# Minibinder variants against a winged helix-turn-helix regulator

The target is a winged helix-turn-helix transcriptional regulator from Eubacteriales.

Target sequence: MSKRKIKQHVDFFSEKWKTLERLSEAYAKAAGLTPMSLNVLGILYEHTQGCTQKLICKQSQYNKQSVNMIIKSFWRQGLVELSEMKEDRRNKQVKLSEKGQKYADCVIGSLWKCENDALEKITPEQQEALIIFLDIYEECFRNEIVALTKIMNAEASTNA

Starting binder, the first parent: MTDDDLRADRQRRRPIFERLLAEAKRTGSEIAIGKALAHVMLAPPSLARNLLAELDAYLRSRQ

Computed backbone of the complex, before any changes:
Amino acid sequence: MSKRKIKQHVDFFSEKWKTLERLSEAYAKAAGLTPMSLNVLGILYEHTQGCTQKLICKQSQYNKQSVNMIIKSFWRQGLVELSEMKEDRRNKQVKLSEKGQKYADCVIGSLWKCENDALEKITPEQQEALIIFLDIYEECFRNEIVALTKIMNAEASTNA
Amino acid sequence: MTDDDLRADRQRRRPIFERLLAEAKRTGSEIAIGKALAHVMLAPPSLARNLLAELDAYLRSRQ
């Protein structure tokens, strides 16, 4: 059971995340954005006082070149403003412009409301069941993979 | 709920995740990693995607 059940659980979570990713890509396309630019716009919308490109890279896990290209594109469209930080002038602060804020209110604000509306349809009992499920699943998966790792380590030592 | 309410909720979730991730980095604790993952799974999808990316980056770096 353990190998097959572990694979079933991994496949289940992987497929659910892939489905959510595909939905996000479809939304980005409908909004005229790439998935990466939608994500960066969302990070900027979350930080109303601005944030650094370093923070955007950290939270998105996109490389510096990709983030810089997206920020430049937003800047050319008048959606962001750039300013220097007194402490680190090389690490410029990026903030939505007034035009950018109105654009993000529509695109990101609508996305956030859709996500919230979906979560609100999940009852408190279902949310608690999900927490219990995740706790049990993590513990069970950890126990199985730890046991398998011990077997693999013992076999590697025997063959070494 | 307003966009400001939803922004505040996201901002409340991030410090919790950052504490769990920092504990995982400091100790290598599988329990802290599991709690961080549970926190990701309960977040709105657009936030969860970014939190999961950060967690995955840490897991790759410790290998």
């Amino acid at each position: 059971m353990s190998k097959r059940k572990i694979k079933q659980h991994v496949d289940f979570f992987s497929e659910k995340w892939k489905t959510l990713e595909r939905l996000s890509e479809a939304y980005a396309k409908a909004a005229g954005l790439t998935p990466m630019s939608l994500n960066v716009l969302g990070i900027l919308y979350e930080h109303t006082q601005g944030c650094t490109q370093k923070l955007i890279c950290k939270q998105s896990q996109y490389n510096k070149q990709s983030v810089n290209m997206i920020i430049k594109s937003f800047w050319r469209q008048g959606l962001v403003e750039l300013s220097e930080m007194k402490e680190d002038r090389r690490n410029k602060q990026v903030k939505l412009s007034e035009k950018g804020q109105k654009y993000a209110d529509c695109v990101i604000g609508s996305l956030w409301k859709c996500e919230n509306d979906a979560l609100e349809k999940i009852t408190p009992e279902q949310q608690e069941a999900l927490i219990i499920f995740l706790d049990i699943y993590e513990e069970c998966f950890r126990n199985e993979i730890v046991a398998l790792t011990k077997i693999m380590n013992a076999e590697a030592s025997t063959n070494a | 709920m307003t966009d400001d309410d939803l922004r505040a909720d996201r901002q409340r979730r991030r410090p919790i995740f950052e504490r769990l991730l920092a504990e995982a980095k400091r100790t290598g604790s599988e329990i802290a990693i599991g709690k961080a993952l549970a926190h990701v799974m309960l977040a709105p999808p657009s936030l969860a995607r970014n939190l999961l990316a950060e967690l995955d980056a840490y897991l790759r770096s410790r290998q």

All structures and binding effects described here come from computational prediction, not laboratory measurement.

## 1. D3N

Binder Asp3 hydrogen-bonds to target Tyr45 and forms a salt bridge with Lys113, but lies near the like-charged Asp105. If we make D3N, do we lose predicted affinity?

Prediction: No, we gain it. Asn3 gives up the salt bridge but keeps its hold on Tyr45, which binder Arg7 now also packs against. Relieving repulsion from Asp105 probably outweighs the loss. This variant becomes the parent.

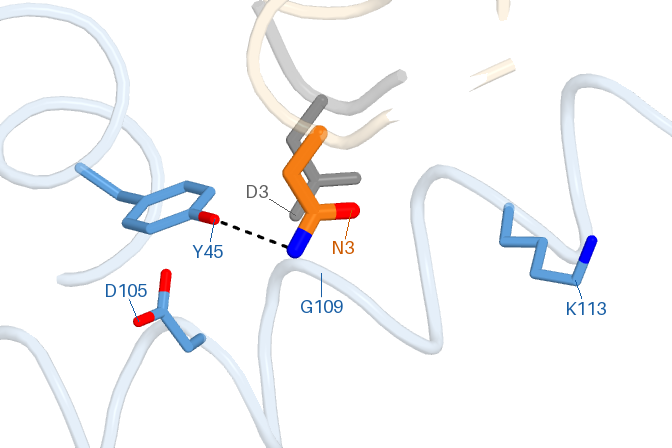
D3N, with the old side chain gray, the new one orange, and target Tyr45, Asp105 and Lys113 blue. These views use one predicted model apiece and draw its polar contacts as dashes; the discussion ignores those that don't recur across predictions.

## 2. L6H

Binder Leu6, in helix 1, rests against target Trp112 and Asn116. Judge the L6H variant: does modelled binding drop?

Prediction: Yes, it drops sharply. The binder can no longer be placed reliably on the target. Histidine's small, polar ring may offer too little hydrophobic surface to Trp112. The parent stays.

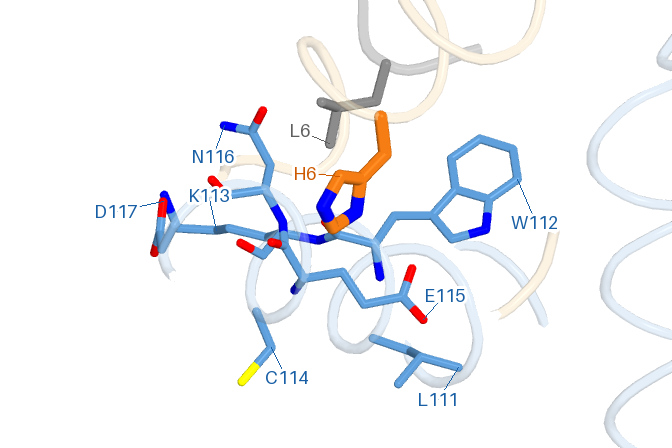
L6H laid onto the parent's pose, near target Trp112, Lys113 and Asn116.

## 3. L52K/A53Y/E54Q

In binder helix 3, Leu52 touches target Trp17, Ala53 touches Gln61, and Glu54 pairs with Lys58. Classify the predicted effect of L52K/A53Y/E54Q on affinity: enhancing, neutral, or detrimental?

Prediction: Neutral. Lys52 and Tyr53 keep the same partners, while Gln54 trades the salt bridge for packing against Gln61. These positions seem tolerant, though opposing effects could cancel. The mutations are not kept.

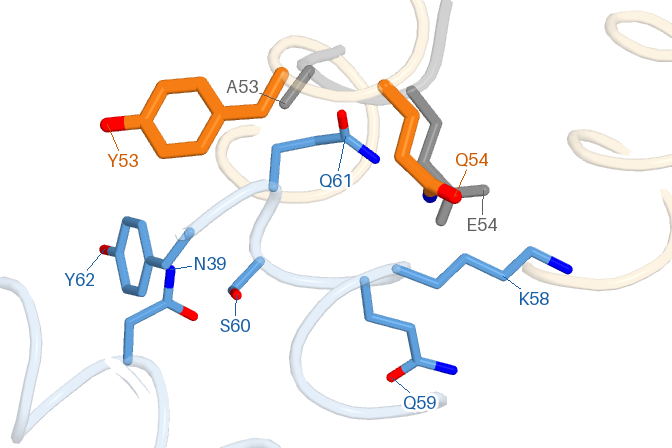
A53Y and E54Q beside target Lys58, Gln59 and Gln61.

## 4. L6F/L42F/A57L

Binder Leu6 contacts target Trp112 and Asn116, Leu42 in helix 2 meets Gln127, Leu130 and Ile131, and Ala57 grazes Gln61. After L6F/L42F/A57L, is the binder expected to bind more or less avidly?

Prediction: Less avidly, it seems. Both phenylalanines keep the old partners, Phe6 adds target Lys113, and Leu57 remains peripheral. Binder Arg10 and Glu30 even gain salt bridges, so the contacts do not explain the decline. The parent stays.

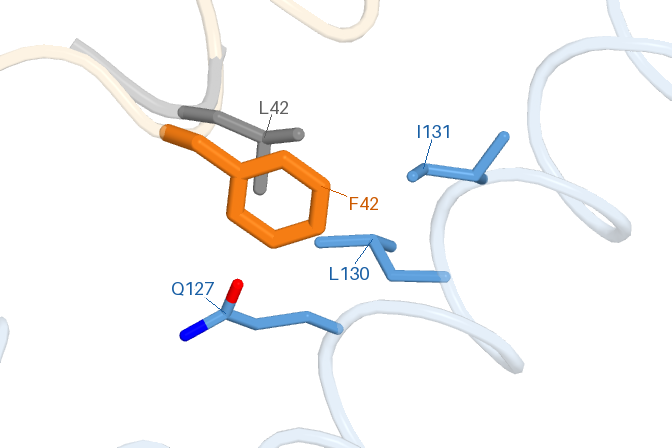
L42F beside target Gln127, Leu130 and Ile131.

## 5. E54Q

Binder Glu54 forms a salt bridge with target Lys58. What is the expected binding outcome of E54Q alone?

Prediction: Probably unchanged binding. Gln54 settles against target Gln61, and Lys58 loses its bridges to both this position and binder Glu18. Glutamine is as long as glutamate, and its packing may compensate. The parent keeps Glu54.

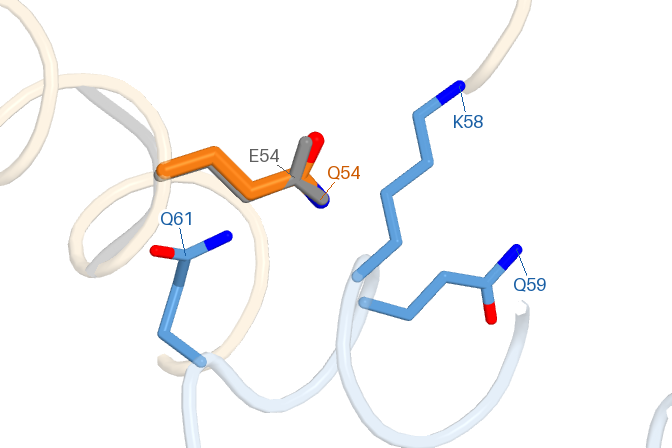
E54Q beside target Lys58, Gln59 and Gln61.

## 6. L6V/R10K/L37N

Binder Leu6 and Arg10 both lean on target Trp112, and Arg10 also touches Glu46 and pairs with Glu115. Binder Leu37 has no consistent target partner. Is the L6V/R10K/L37N version predicted to be a better binder than the parent?

Prediction: No, it is a much poorer binder, with no dependable bound arrangement. Valine has less reach, lysine lacks arginine's flat guanidinium group, and asparagine may destabilize helix 2. Any of these could contribute, and none is kept.

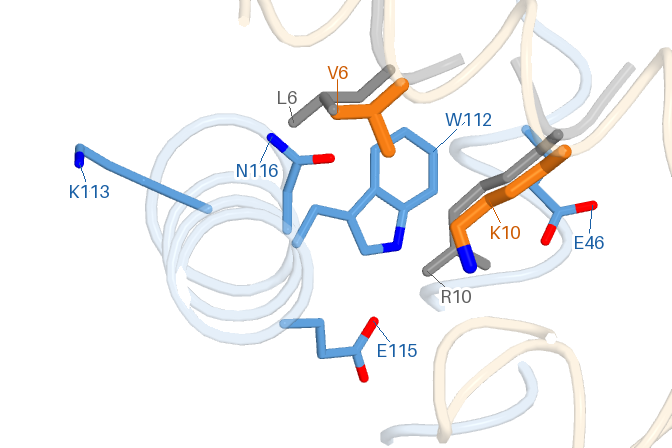
R10K and L6V near target Glu46, Trp112, Glu115 and Asn116.

## 7. R7S

Binder Arg7 hydrogen-bonds to the backbone of target Tyr45 and lies against Tyr45, Glu46, Thr48 and Trp112. If we make R7S, do we lose predicted affinity?

Prediction: Yes, affinity falls steeply, and the binder's placement becomes uncertain. Serine is probably too short to span the gap between Tyr45 and Trp112 as arginine does. The parent keeps Arg7.

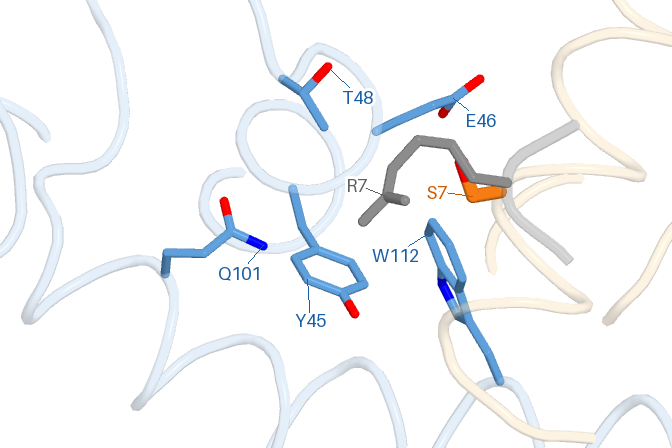
R7S laid onto the parent's pose, near target Tyr45, Glu46, Thr48 and Trp112.

## 8. L6F/E30R/P45D

Binder Leu6 contacts target Trp112 and Asn116, Glu30 brushes Glu138, and Pro45 rests on Glu115. Judge the L6F/E30R/P45D variant: does modelled binding drop?

Prediction: Yes, it drops heavily, and no convincing complex emerges. Asp45 would put a negative charge beside target Glu115, a plausible penalty that cannot be separated from the other mutations. The parent stays.

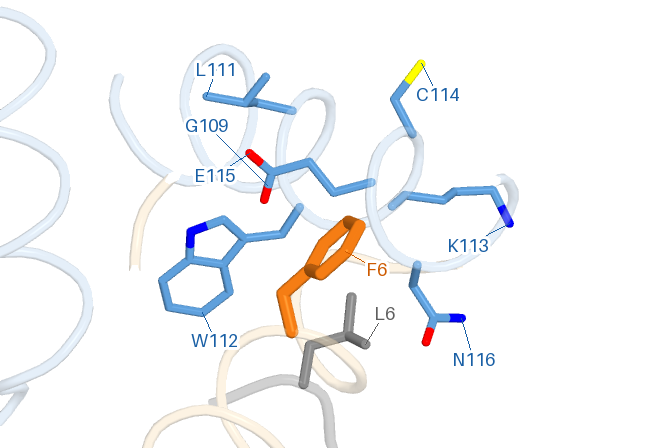
L6F laid onto the parent's pose, near target Trp112, Lys113 and Asn116.

## 9. L6E/M41I/P45H

Binder Leu6 sits against target Trp112 and Asn116, Met41 just reaches Leu130, and Pro45 meets Glu115. Classify the predicted effect of L6E/M41I/P45H on affinity: enhancing, neutral, or detrimental?

Prediction: Strongly detrimental. The complex is too uncertain to assign contacts. A charged Glu6 beside Trp112 could repeat the polarity problem suggested by L6H, although the other mutations may share the blame. None is kept.

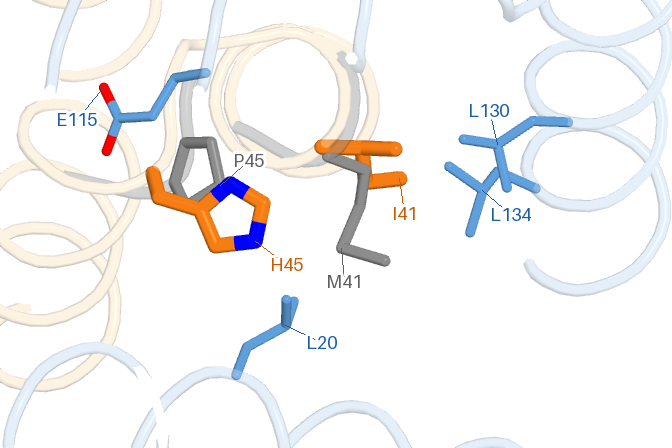
M41I and P45H laid onto the parent's pose, near target Leu20, Glu115, Leu130 and Leu134.

## 10. P45F

Binder Pro45 begins helix 3 and touches target Glu115. After P45F, is the binder expected to bind more or less avidly?

Prediction: Far more avidly, it seems. Phe45 reaches target Trp17, Leu20 and Glu21, and binder Met41 gains contact with target Phe13. Covering this largely hydrophobic patch probably more than repays binder Arg14's lost bonds to target Glu46 and Gln59. This variant becomes the parent.

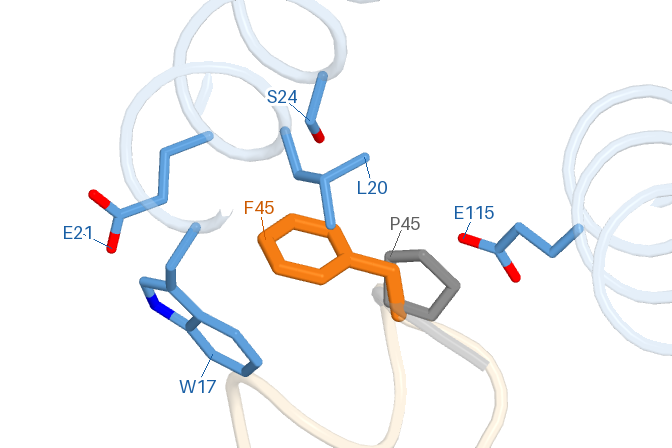
P45F with target Trp17, Leu20, Glu21 and Glu115.

## 11. A38V/A53G/E54D

Binder Ala38 grazes target Ile131 and Leu134, Ala53 rests on Gln61, and Glu54 pairs with Lys58 while touching Gln59. What is the expected binding outcome of A38V/A53G/E54D?

Prediction: Probably diminished binding. Val38 makes only glancing contacts, Gly53 and Asp54 scarcely reach Gln61, and position 54 loses its salt bridge. Shorter side chains with lower helix propensity may loosen helix 3, but no mutation is isolated. The parent stays.

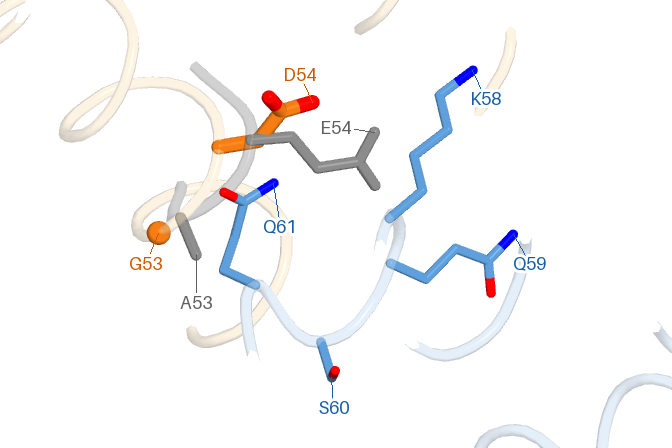
E54D and A53G beside target Lys58, Gln59 and Gln61.

## 12. L6Y

Binder Leu6 now contacts target Trp112, Lys113 and Asn116. Is the L6Y version predicted to be a better binder than the parent?

Prediction: No, they are on par. Tyr6 keeps the same partners, and binder Asn3 picks up packing against target Tyr45. Tyrosine's larger ring presumably supplies the nonpolar surface that histidine lacks. The parent is unchanged.

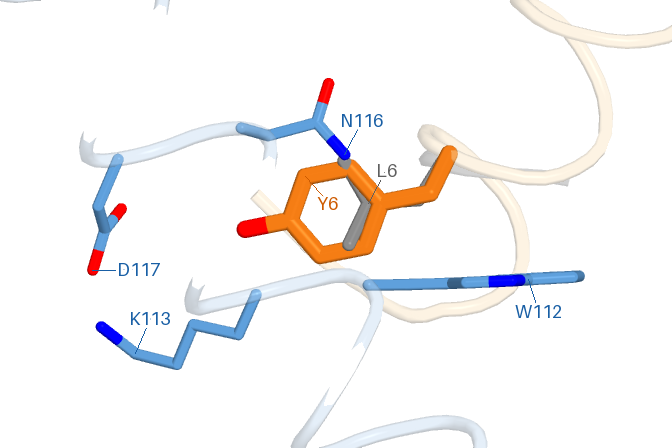
L6Y beside target Trp112, Lys113 and Asn116.

## 13. L6Y/V40I/L52K

Binder Leu6 meets target Trp112, Lys113 and Asn116, and Leu52 touches Trp17. Binder Val40, in helix 2, makes no lasting target contact. If we make L6Y/V40I/L52K, do we lose predicted affinity?

Prediction: No, we gain it. Tyr6 and Lys52 retain the old partners, Ile40 brushes Trp17, and binder Arg49 now engages target Tyr62 and the Ser60 backbone. Since L6Y alone is neutral, adjustment around Trp17 may be responsible, but no single mutation can be credited. All three enter the parent.

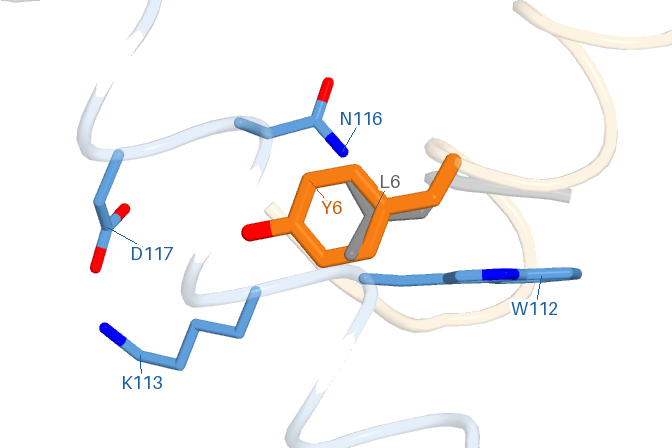
L6Y with target Trp112, Lys113, Asn116 and Asp117.

## 14. R49V/N50S/E54Q

Binder Arg49 engages target Ser60 and Tyr62, Asn50 hydrogen-bonds to Asn39 and touches Gln59, and Glu54 pairs with Lys58. Judge the R49V/N50S/E54Q variant: does modelled binding drop?

Prediction: Yes, it drops. Val49 only skims target Trp17, Ser50 bonds to the Gln59 backbone instead, and Gln54 moves to Gln61. As E54Q is neutral in an earlier parent, the contacts lost at positions 49 and 50 are the likelier cause. The parent stays.

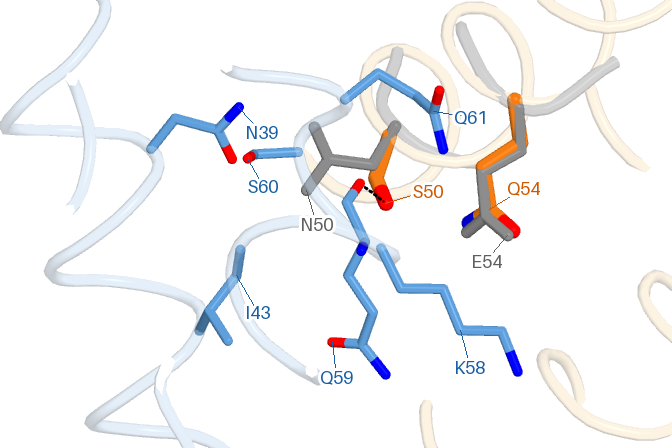
E54Q and N50S near target Asn39, Lys58, Gln59 and Gln61.

## 15. F45P

Binder Phe45 lies against target Trp17, Leu20 and Glu21. Classify the predicted effect of F45P on affinity: enhancing, neutral, or detrimental?

Prediction: Detrimental. Pro45 returns to target Glu115 and leaves the hydrophobic patch, supporting the inference that the aromatic ring's packing matters. Phe45 is retained.

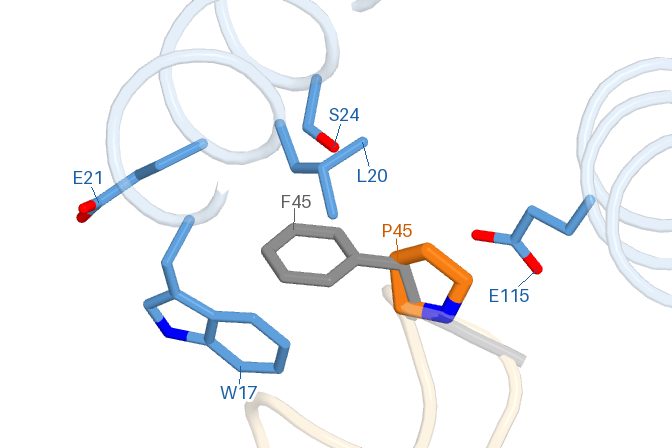
F45P with target Trp17, Leu20, Glu21 and Glu115.

## 16. L42N

Binder Leu42 rests against target Gln127 and Ile131. After L42N, is the binder expected to bind more or less avidly?

Prediction: Less avidly, it seems. Asn42 makes only faint contact with target Leu119, Gln127 and Ile131, and binder Arg49 loses target Ser60 and Tyr62. A polar amide probably suits this mostly hydrophobic surface poorly. Leu42 stays.

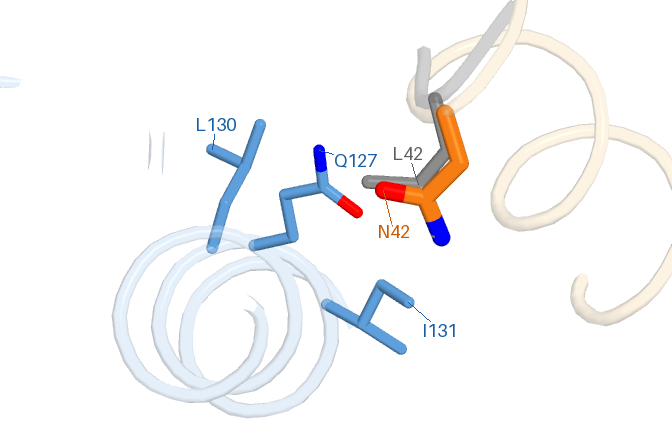
L42N beside target Gln127, Leu130 and Ile131.

## 17. E54S

Binder Glu54 reaches from helix 3 to pair with target Lys58. What is the expected binding outcome of E54S?

Prediction: Probably diminished binding. Ser54 hardly reaches target Lys58 or Gln61, and binder Glu18 and Arg10 lose their bridges to Lys58 and Glu115, respectively. Given the earlier tolerance of glutamine, lost length may matter more than lost charge. Glu54 stays.

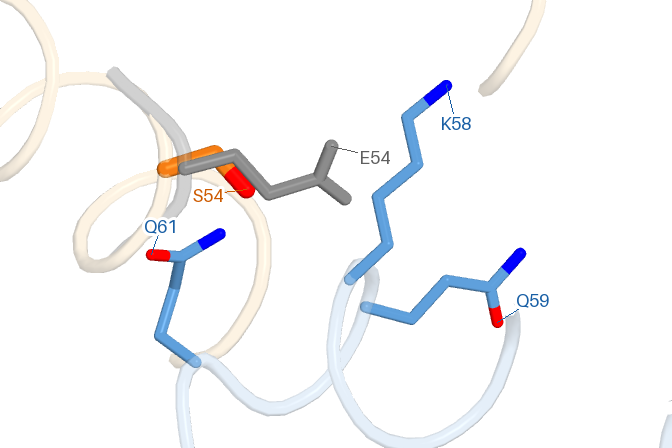
E54S beside target Lys58, Gln59 and Gln61.

## 18. E18W

Binder Glu18, in helix 1, also forms a salt bridge with target Lys58. Is the E18W version predicted to be a better binder than the parent?

Prediction: No, it is a poorer binder. Trp18 merely grazes target Lys58 and Gln59, apparently giving up a charge pair for little packing. Binder Arg14 gains polar contacts, but Arg10 and Arg49 lose some. The parent stays.

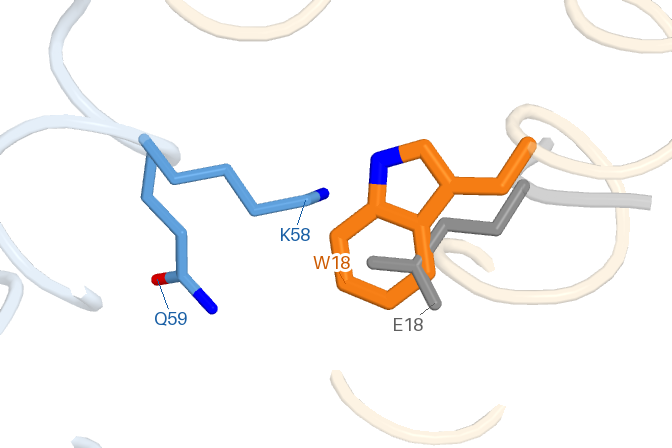
E18W beside target Lys58 and Gln59.

## What this target wants from a binder

The best design is variant 13, which carries D3N/L6Y/V40I/P45F/L52K and is predicted to bind far better than the start, with a confidently modelled interface.

Final sequence: MTNDDYRADRQRRRPIFERLLAEAKRTGSEIAIGKALAHIMLAPFSLARNLKAELDAYLRSRQ

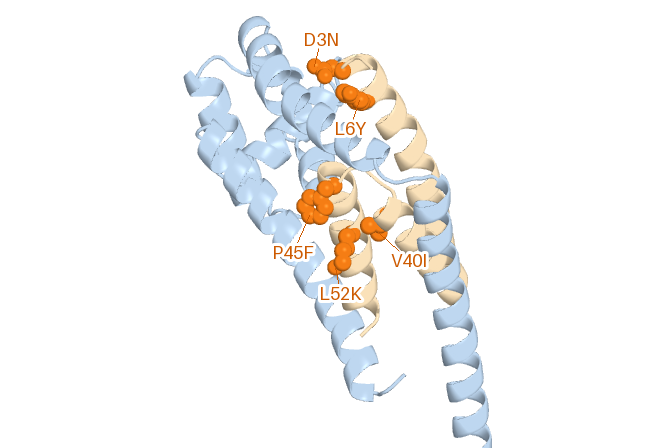
The whole final complex, with the target pale blue, the binder pale orange, and side chains that differ from the start as orange spheres.

On binder helix 1, the predictions favor a neutral hydrogen-bonding residue at position 3 for target Tyr45, leucine or tyrosine at 6 against Trp112, and arginine at 7 spanning both. Binder Arg10 pairs with target Glu46 and Glu115, though it is never varied alone.

On helices 2 and 3, they favor leucine at 42 against target Ile131 and, especially, phenylalanine at 45 against Trp17 and Leu20. Around target Lys58 to Tyr62, they prefer long polar side chains: glutamate at binder position 18, glutamate or glutamine at 54, and probably arginine at 49, alongside asparagine at 50.

They argue against aspartate at 3, histidine at 6, serine at 7 or 54, tryptophan at 18, asparagine at 42 and proline at 45. Overall, modelled binding is best when nonpolar side chains cover the target's hydrophobic patches and polar ones are long enough to reach their partners.